# Designing a minibinder for an Actinomycetota methylated-DNA--[protein]-cysteine S-methyltransferase

Target sequence: MRLRRRVKKDRFLFVCYEIVHGIGALVFSDKGLIGLILPYVKKEETLREVYKKFSSSVDCEITEISRDKDSLIWPLLYYFQGREVKFDYVLDLRGFTKFEEEVYKAVISVPFGELRSYKWVAETIGKSGAYRAVGNALAKNLIPIVVPCHRITSNDGRLGGWSGKEGWKRKLLELEGLRNEG

Starting binder: QDRSEAFSLLSRGGILPESEEEARQALLASGRYSEEEARAIARAFMPRLDRAIRHGGEFYREALAEQ

Backbone model:
């Protein structure tokens, strides 16, 4: 008789953060940060987004962090006050391809208050000409701000497309002291 | 002496104190802490905040371990 082994449940933890623009969340796995939800006006909207993006159809547990949670969000709160933060969260990128991880690592290297082009990203990862693929990878970014996809623009200085909440790319650039003049 | 509650108060509303004096004043304004308590908590808060901002990876693992 073969013993039935319980498959270890995927366990995600989240913590909400509040800023003047509303309530967002940080989402963690056992390996690190897997998600950042940009603010919604109401917490229940934020929770729906957490479940939409991170629940699986089977064996997923998502739990709000209840103790000693405030220090987890302090770097992000500091950033929202317009201050430079070198985020040191360990990222869990296991759901992404190798190409997507290379894109995210290149984007992470773009300093606060600086812009780079999609072309620059493609060249940096050794895949010159892969501009569309870079754009697709950035559209899949589940961890905005920490993976600062808002710092990637088209060569003509236009904001370009963005997969995050409408208007947030502009807000993040303005927070970093970058004026949207194009 | 649950500093966790005081630290939550200092980060409530998404505006972190910029200095020990700001933290101390916020704690006093709450009406929950004496001058001595507010001073001690503010003094403990600012280095913890600085560590979280500069070394969040190490710090966040400690915070998650308390779950």
């Amino acid at each position: 008789m073969r013993l039935r082994r319980r498959v270890k449940k995927d366990r995600f933890l989240f913590v909400c953060y509040e800023i003047v623009h509303g309530i967002g969340a940080l989402v963690f796995s056992d390996k690190g940060l897997i998600g950042l939800i940009l603010p919604y006006v109401k917490k229940e909207e934020t929770l729906r987004e957490v479940y939409k993006k991170f629940s699986s159809s089977v064996d997923c547990e998502i739990t709000e962090i209840s103790r000693d949670k405030d220090s987890l969000i302090w770097p992000l709160l500091y950033y929202f006050q317009g201050r430079e933060v070198k985020f040191d969260y360990v990222l869990d990128l296991r759901g992404f391809t190798k190409f997507e991880e290379e894109v995210y690592k290149a984007v992470i290297s773009v300093p606060f208050g600086e812009l780079r082009s999609y072309k620059w990203v493609a060249e940096t990862i050794g895949k010159s000409g892969a501009y569309r693929a870079v754009g697709n990878a950035l559209a899949k970014n589940l961890i905005p701000i920490v993976v600062p996809c808002h710092r990637i623009t088209s060569n003509d200085g236009r904001l370009g497309g963005w997969s995050g909440k409408e208007g947030w790319k502009r807000k993040l650039l303005e927070l970093e002291g970058l004026r949207n003049e194009g | 002496q649950d500093r966790s509650e005081a630290f939550s108060l200092l980060s409530r509303g998404g505006i972190l104190p910029e200095s020990e004096e700001e933290a101390r004043q916020a704690l006093l304004a709450s009406g929950r802490y004496s001058e001595e308590e507010a001073r001690a908590i503010a003094r403990a808060f600012m280095p913890r905040l600085d560590r979280a901002i500069r070394h969040g990876g190490e710090f966040y693992r400690e915070a998650l371990a308390e779950q």

Nothing here is tested in a laboratory: all structures and effects on binding are computed.

## 1. What do F7M, R48E and A63G do?

In the starting binder, our first template, F7 (helix 1) and R48 (helix 3) lie against target W74, while A63 (helix 4) meets target L72. Predicted affinity decreases, and the variant has no reliable placement. Weaker packing around the tryptophan is plausible, though glycine could also loosen helix 4.

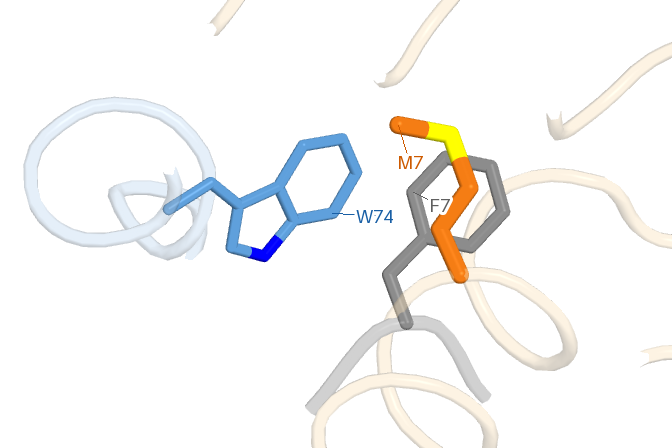
F7M near target W74, with the old side chain gray, the new one orange and the target blue. Throughout, dashed lines are the polar contacts of just the one model drawn; only those that persist from model to model count as bonds in the text.

## 2. How do F7L, H55D and Y60F fare?

Binder F7 rests on target W74, loop residue H55 grazes target D88, and Y60 (helix 4) sits against target F28, L72, Y89 and V90. The variant is inferior by the score. L7 no longer reaches W74, and F60 gives up F28 and V90 while gaining P75. Lost aromatic packing may contribute, as may placing acidic D55 near D88.

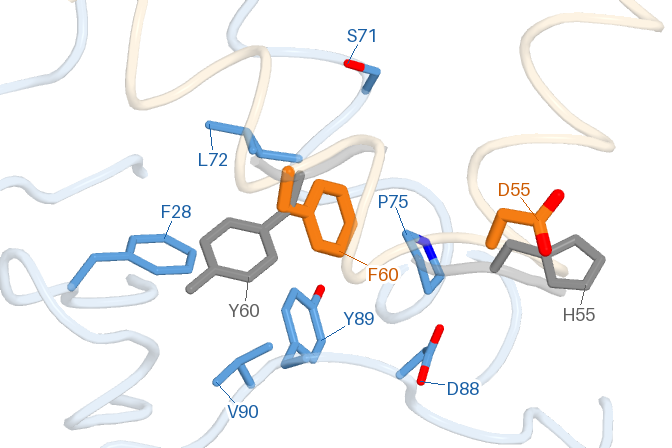
Y60F and H55D with target F28, L72, D88 and Y89.

## 3. What follows from G13N, R54E and Y60L?

The binder's loop residue G13 skims target E18 and I19, R54 (helix 3) brushes target D88, and Y60 covers the patch around target F28. This variant is far less likely to bind, by the model, and its position is uncertain. E54 might repel D88, but no single replacement can be blamed.

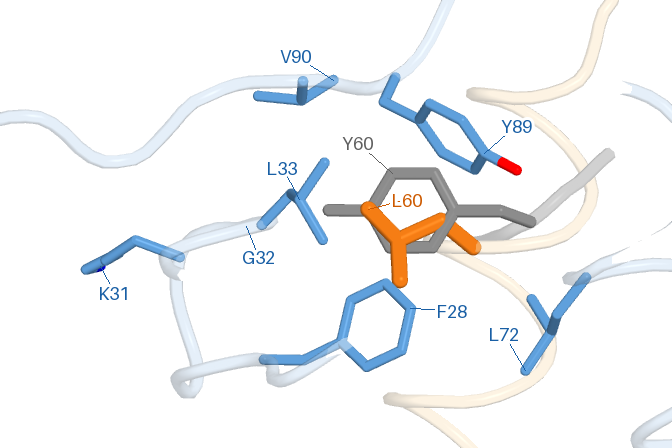
Y60L with target F28, L72, Y89 and V90.

## 4. What about S11M, H55K and L64F?

Binder S11 (helix 1) lightly touches target D70, W74 and L77, H55 is near target D88, and L64 (helix 4) leans on target F28. Together the replacements are predicted to impair binding severely. No dependable complex emerges, so crowding by the larger M11 or F64 is only a guess.

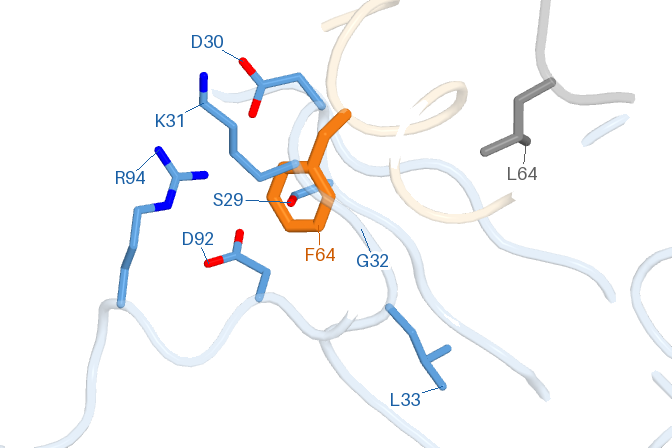
L64F near target S29, D30 and K31, overlaid on the template's pose.

## 5. How does the binder respond to L16M, A52K and R61K?

Its loop residue L16 nestles against target W74, L77 and Y78, with a backbone hydrogen bond to Q81. A52 (helix 3) grazes target S71, W74 and P75, and R61 (helix 4) skims target V90. The result is a much poorer predicted binder, with no trustworthy pose. Methionine may fit less snugly than branched leucine, or charged K52 may clash with a largely nonpolar surface.

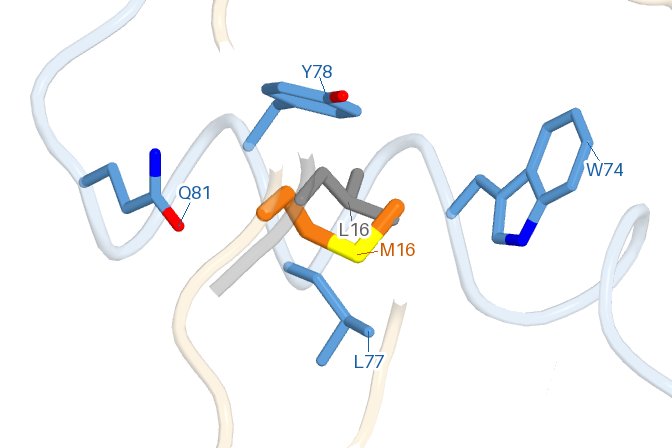
L16M with target W74, L77, Y78 and Q81.

## 6. What happens with S8A, E18K and F45M?

Binder S8 (helix 1) hydrogen-bonds to target D70, the binder's loop residue E18 forms a salt bridge with target R83, and F45 (helix 3) contacts target W74. Predicted affinity decreases sharply, and the model cannot place the variant convincingly. Losing a hydroxyl, setting lysine against arginine and removing an aromatic ring could each contribute.

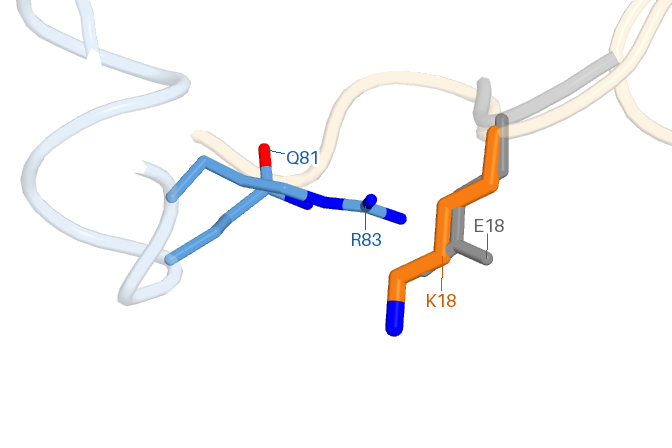
E18K with target Q81 and R83.

## 7. What do G56P and G57N change?

At the start of binder helix 4, G56 barely reaches target D88, while G57 hydrogen-bonds to it through the backbone. Predicted affinity increases greatly, making this the new template.

P56 now lies against target P75 and Y89. N57 retains a backbone bond to D88, packs against D88 and Y89, and hydrogen-bonds to the V90 backbone. The pair probably fills unused space and stiffens the helix's first turn, where proline fits well, though their contributions cannot be separated.

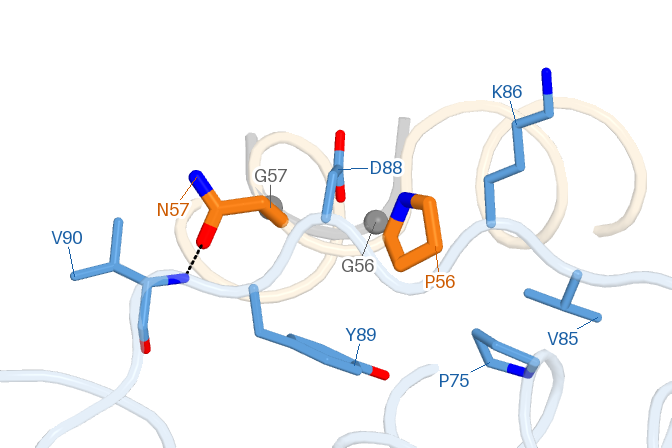
G56P and G57N with target P75, D88, Y89 and V90.

## 8. Where do S11W, G14W and L16N lead?

In this template, binder S11 hydrogen-bonds to target W74, loop residue G14 skims target E18, L77 and Q81, and L16 sits against target W74, L77 and Y78. By the score, the variant is far inferior, and its pose is unresolved. The tryptophans may be too bulky, and polar asparagine seems ill suited to leucine's greasy niche.

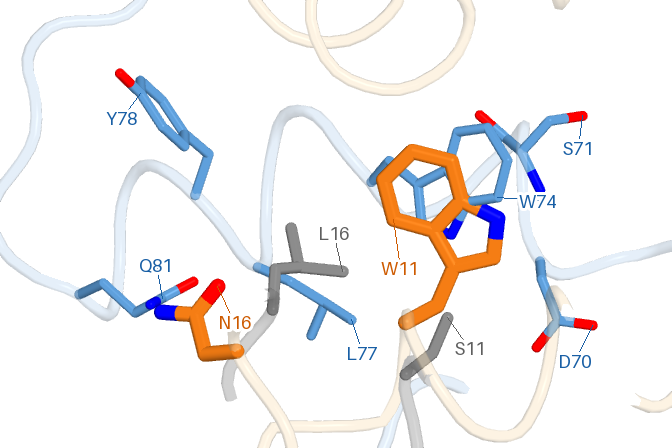
S11W and L16N near target W74, L77 and Y78, overlaid on the template's pose.

## 9. What comes of H55N and F59M?

Binder H55 brushes target D88, and F59 (helix 4) rests on target S71. Predicted affinity is essentially unchanged, so the template stays. N55 remains marginal, and M59 only grazes S71 and L72. Binder Y60 trades target Y89 for a hydrogen bond to the S29 backbone. Neither original ring appears essential.

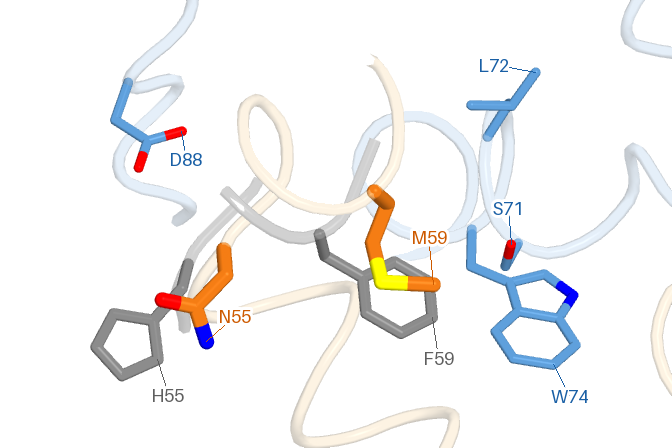
F59M and H55N with target S71, L72 and D88.

## 10. How do L16S and N57I affect the interface?

Binder L16 occupies the site beside target W74, L77 and Y78, while N57 engages target D88, Y89 and V90. By the model, binding becomes much less likely, with no credible pose. Serine probably leaves a hydrophobic gap, and isoleucine cannot make asparagine's side-chain hydrogen bonds.

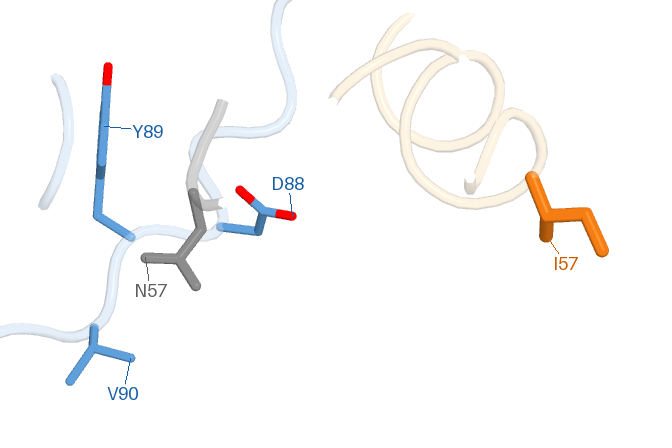
N57I near target D88, Y89 and V90, overlaid on the template's pose.

## 11. What is the effect of S4A and F45I?

Binder S4 (helix 1) hydrogen-bonds to target D68 in this template, and F45 meets target W74. The pair is predicted to impair binding greatly, leaving the placement in doubt. Isoleucine may substitute poorly for a flat ring against tryptophan, although the missing serine hydroxyl could also matter.

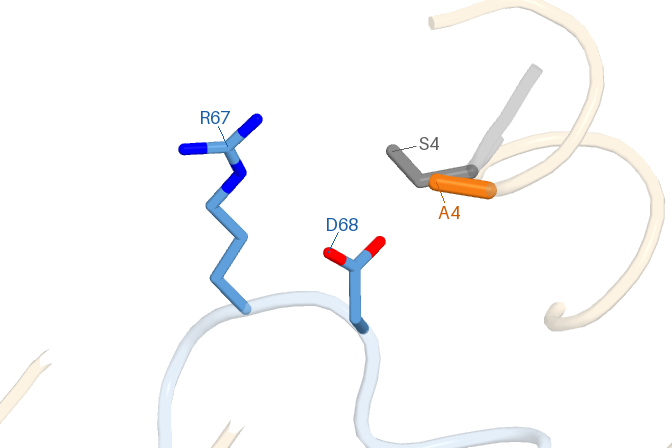
S4A with target R67 and D68.

## 12. What do R3Y, F59M and E62L bring?

Binder R3 (near the N-terminus) and E62 (helix 4) have no lasting target contact, while F59 touches target S71. The variant is a better predicted binder and becomes the template.

M59 lies on S71, and Y3 and L62 still make no stable contact. Binder Y60 again exchanges Y89 for the S29 backbone, and binder S4 loses its bond to target D68. These contacts do not explain the gain. Since F59M changes little alongside H55N, the other replacements may help indirectly.

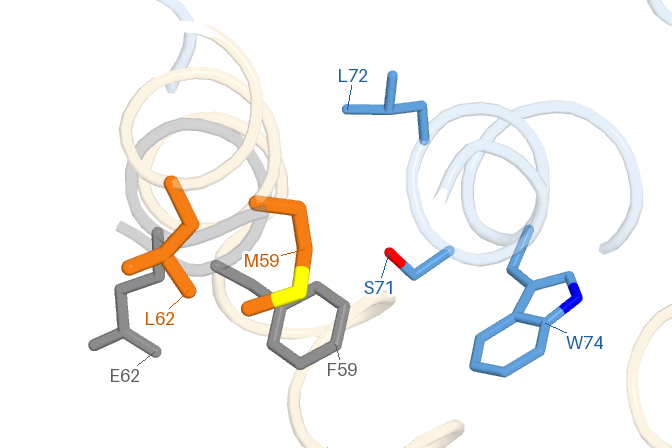
F59M and E62L with target S71, L72 and W74.

## 13. How do G14T and N57R turn out?

Binder G14 now forms a backbone-to-backbone hydrogen bond with target E18, and N57 holds target D88, Y89 and V90. Predicted affinity decreases steeply.

T14 touches target V20 instead of bonding to E18. R57 gains a salt bridge with D88 but leaves Y89, as does binder P56, and binder L16 loses target Y78 and Q81. The added charge pair apparently cannot offset the disturbed fit.

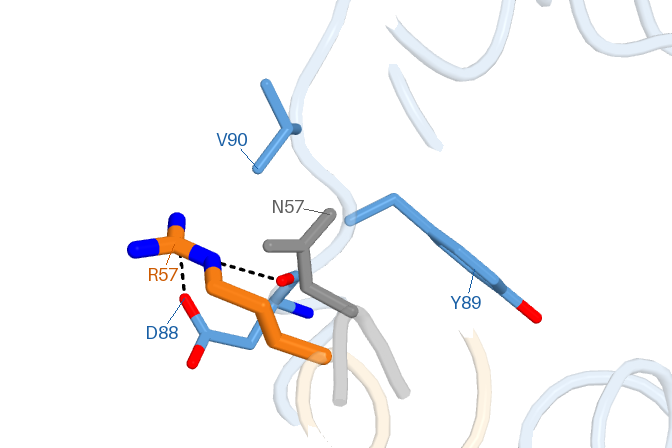
N57R with target D88, Y89 and V90.

## 14. What results from S11A and R54F?

Binder S11 hydrogen-bonds to target W74, and R54 is just within reach of target D88. This variant is markedly inferior by the score. A11 only grazes W74 and L77, F54 stays peripheral, and binder P56 slips off target P75. The cost may come from losing the serine's bond or the positive charge near D88.

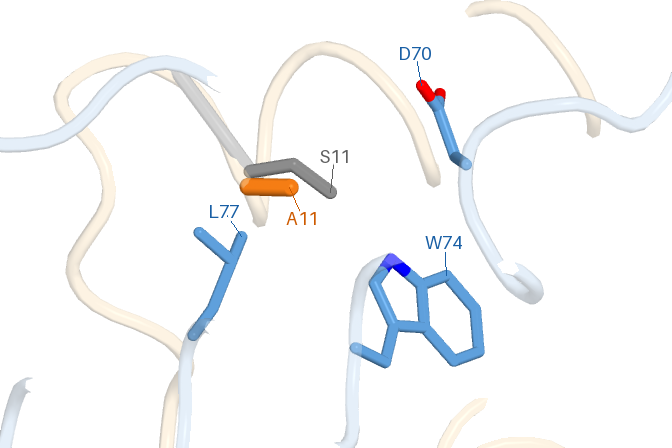
S11A with target D70, W74 and L77.

## 15. What do I53L, Y60L and E66N do together?

Binder I53 (helix 3) contacts target Y78. Y60 lies on target F28 and G32 and bonds to the S29 backbone, while E66 (helix 4) has no persistent partner. The variant is about as likely to bind, by the model, and the template stays.

L53 reaches P75, Y78 and V85, L60 packs against F28 and L72, and N66 hydrogen-bonds to target D68. Losses, including binder L16 leaving Y78, may offset these gains. Position 60 evidently tolerates leucine in this setting.

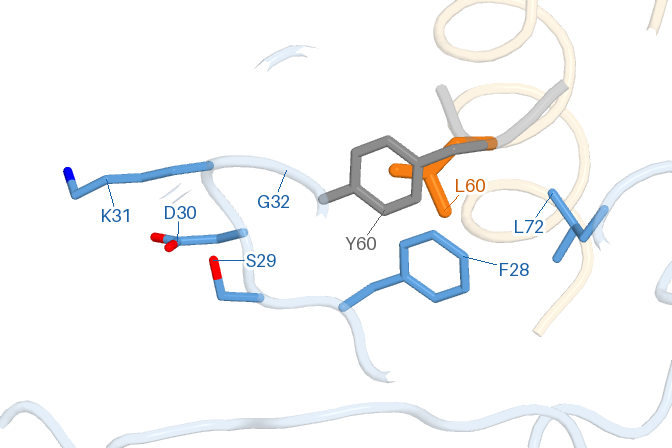
Y60L with target F28, S29, G32 and L72.

## What does this target want from a binder?

The best design comes from trial 12 and carries R3Y, G56P, G57N, F59M and E62L. It is a far better predicted binder than the start, with a confidently modelled interface.

Final binder: QDYSEAFSLLSRGGILPESEEEARQALLASGRYSEEEARAIARAFMPRLDRAIRHPNEMYRLALAEQ

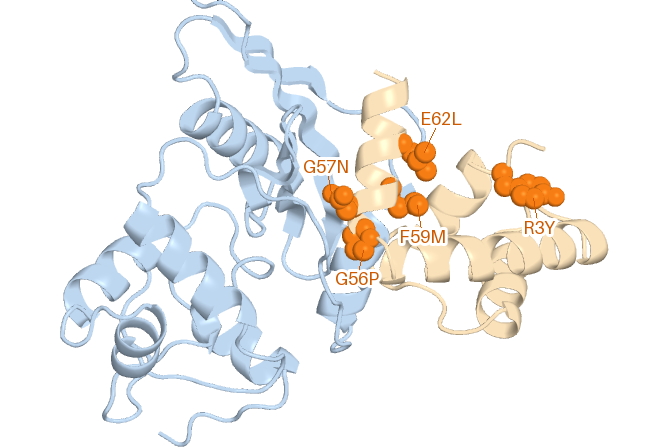
The final complex, with the target pale blue, the binder pale orange and changed side chains as orange spheres.

Every trial combines replacements, so single-position preferences are inferences. The predictions favor surrounding target W74 with binder F7, L16, F45, R48, L49 and A52, retaining the rings at 7 and 45 and leucine at 16. They also favor small hydroxyl side chains at 8 and 11 for target D70 and W74, glycine at 14 beside target E18, and an acid at binder position 18 facing target R83.

The largest predicted gain pairs binder P56 and N57 against target P75 and D88 to V90. Positions 53, 59 and 60 accept more than one hydrophobic side chain. The predictions argue against bulk at 11 or 14, polar residues at 16, removing R54, and isoleucine or arginine at 57, even where arginine adds a salt bridge.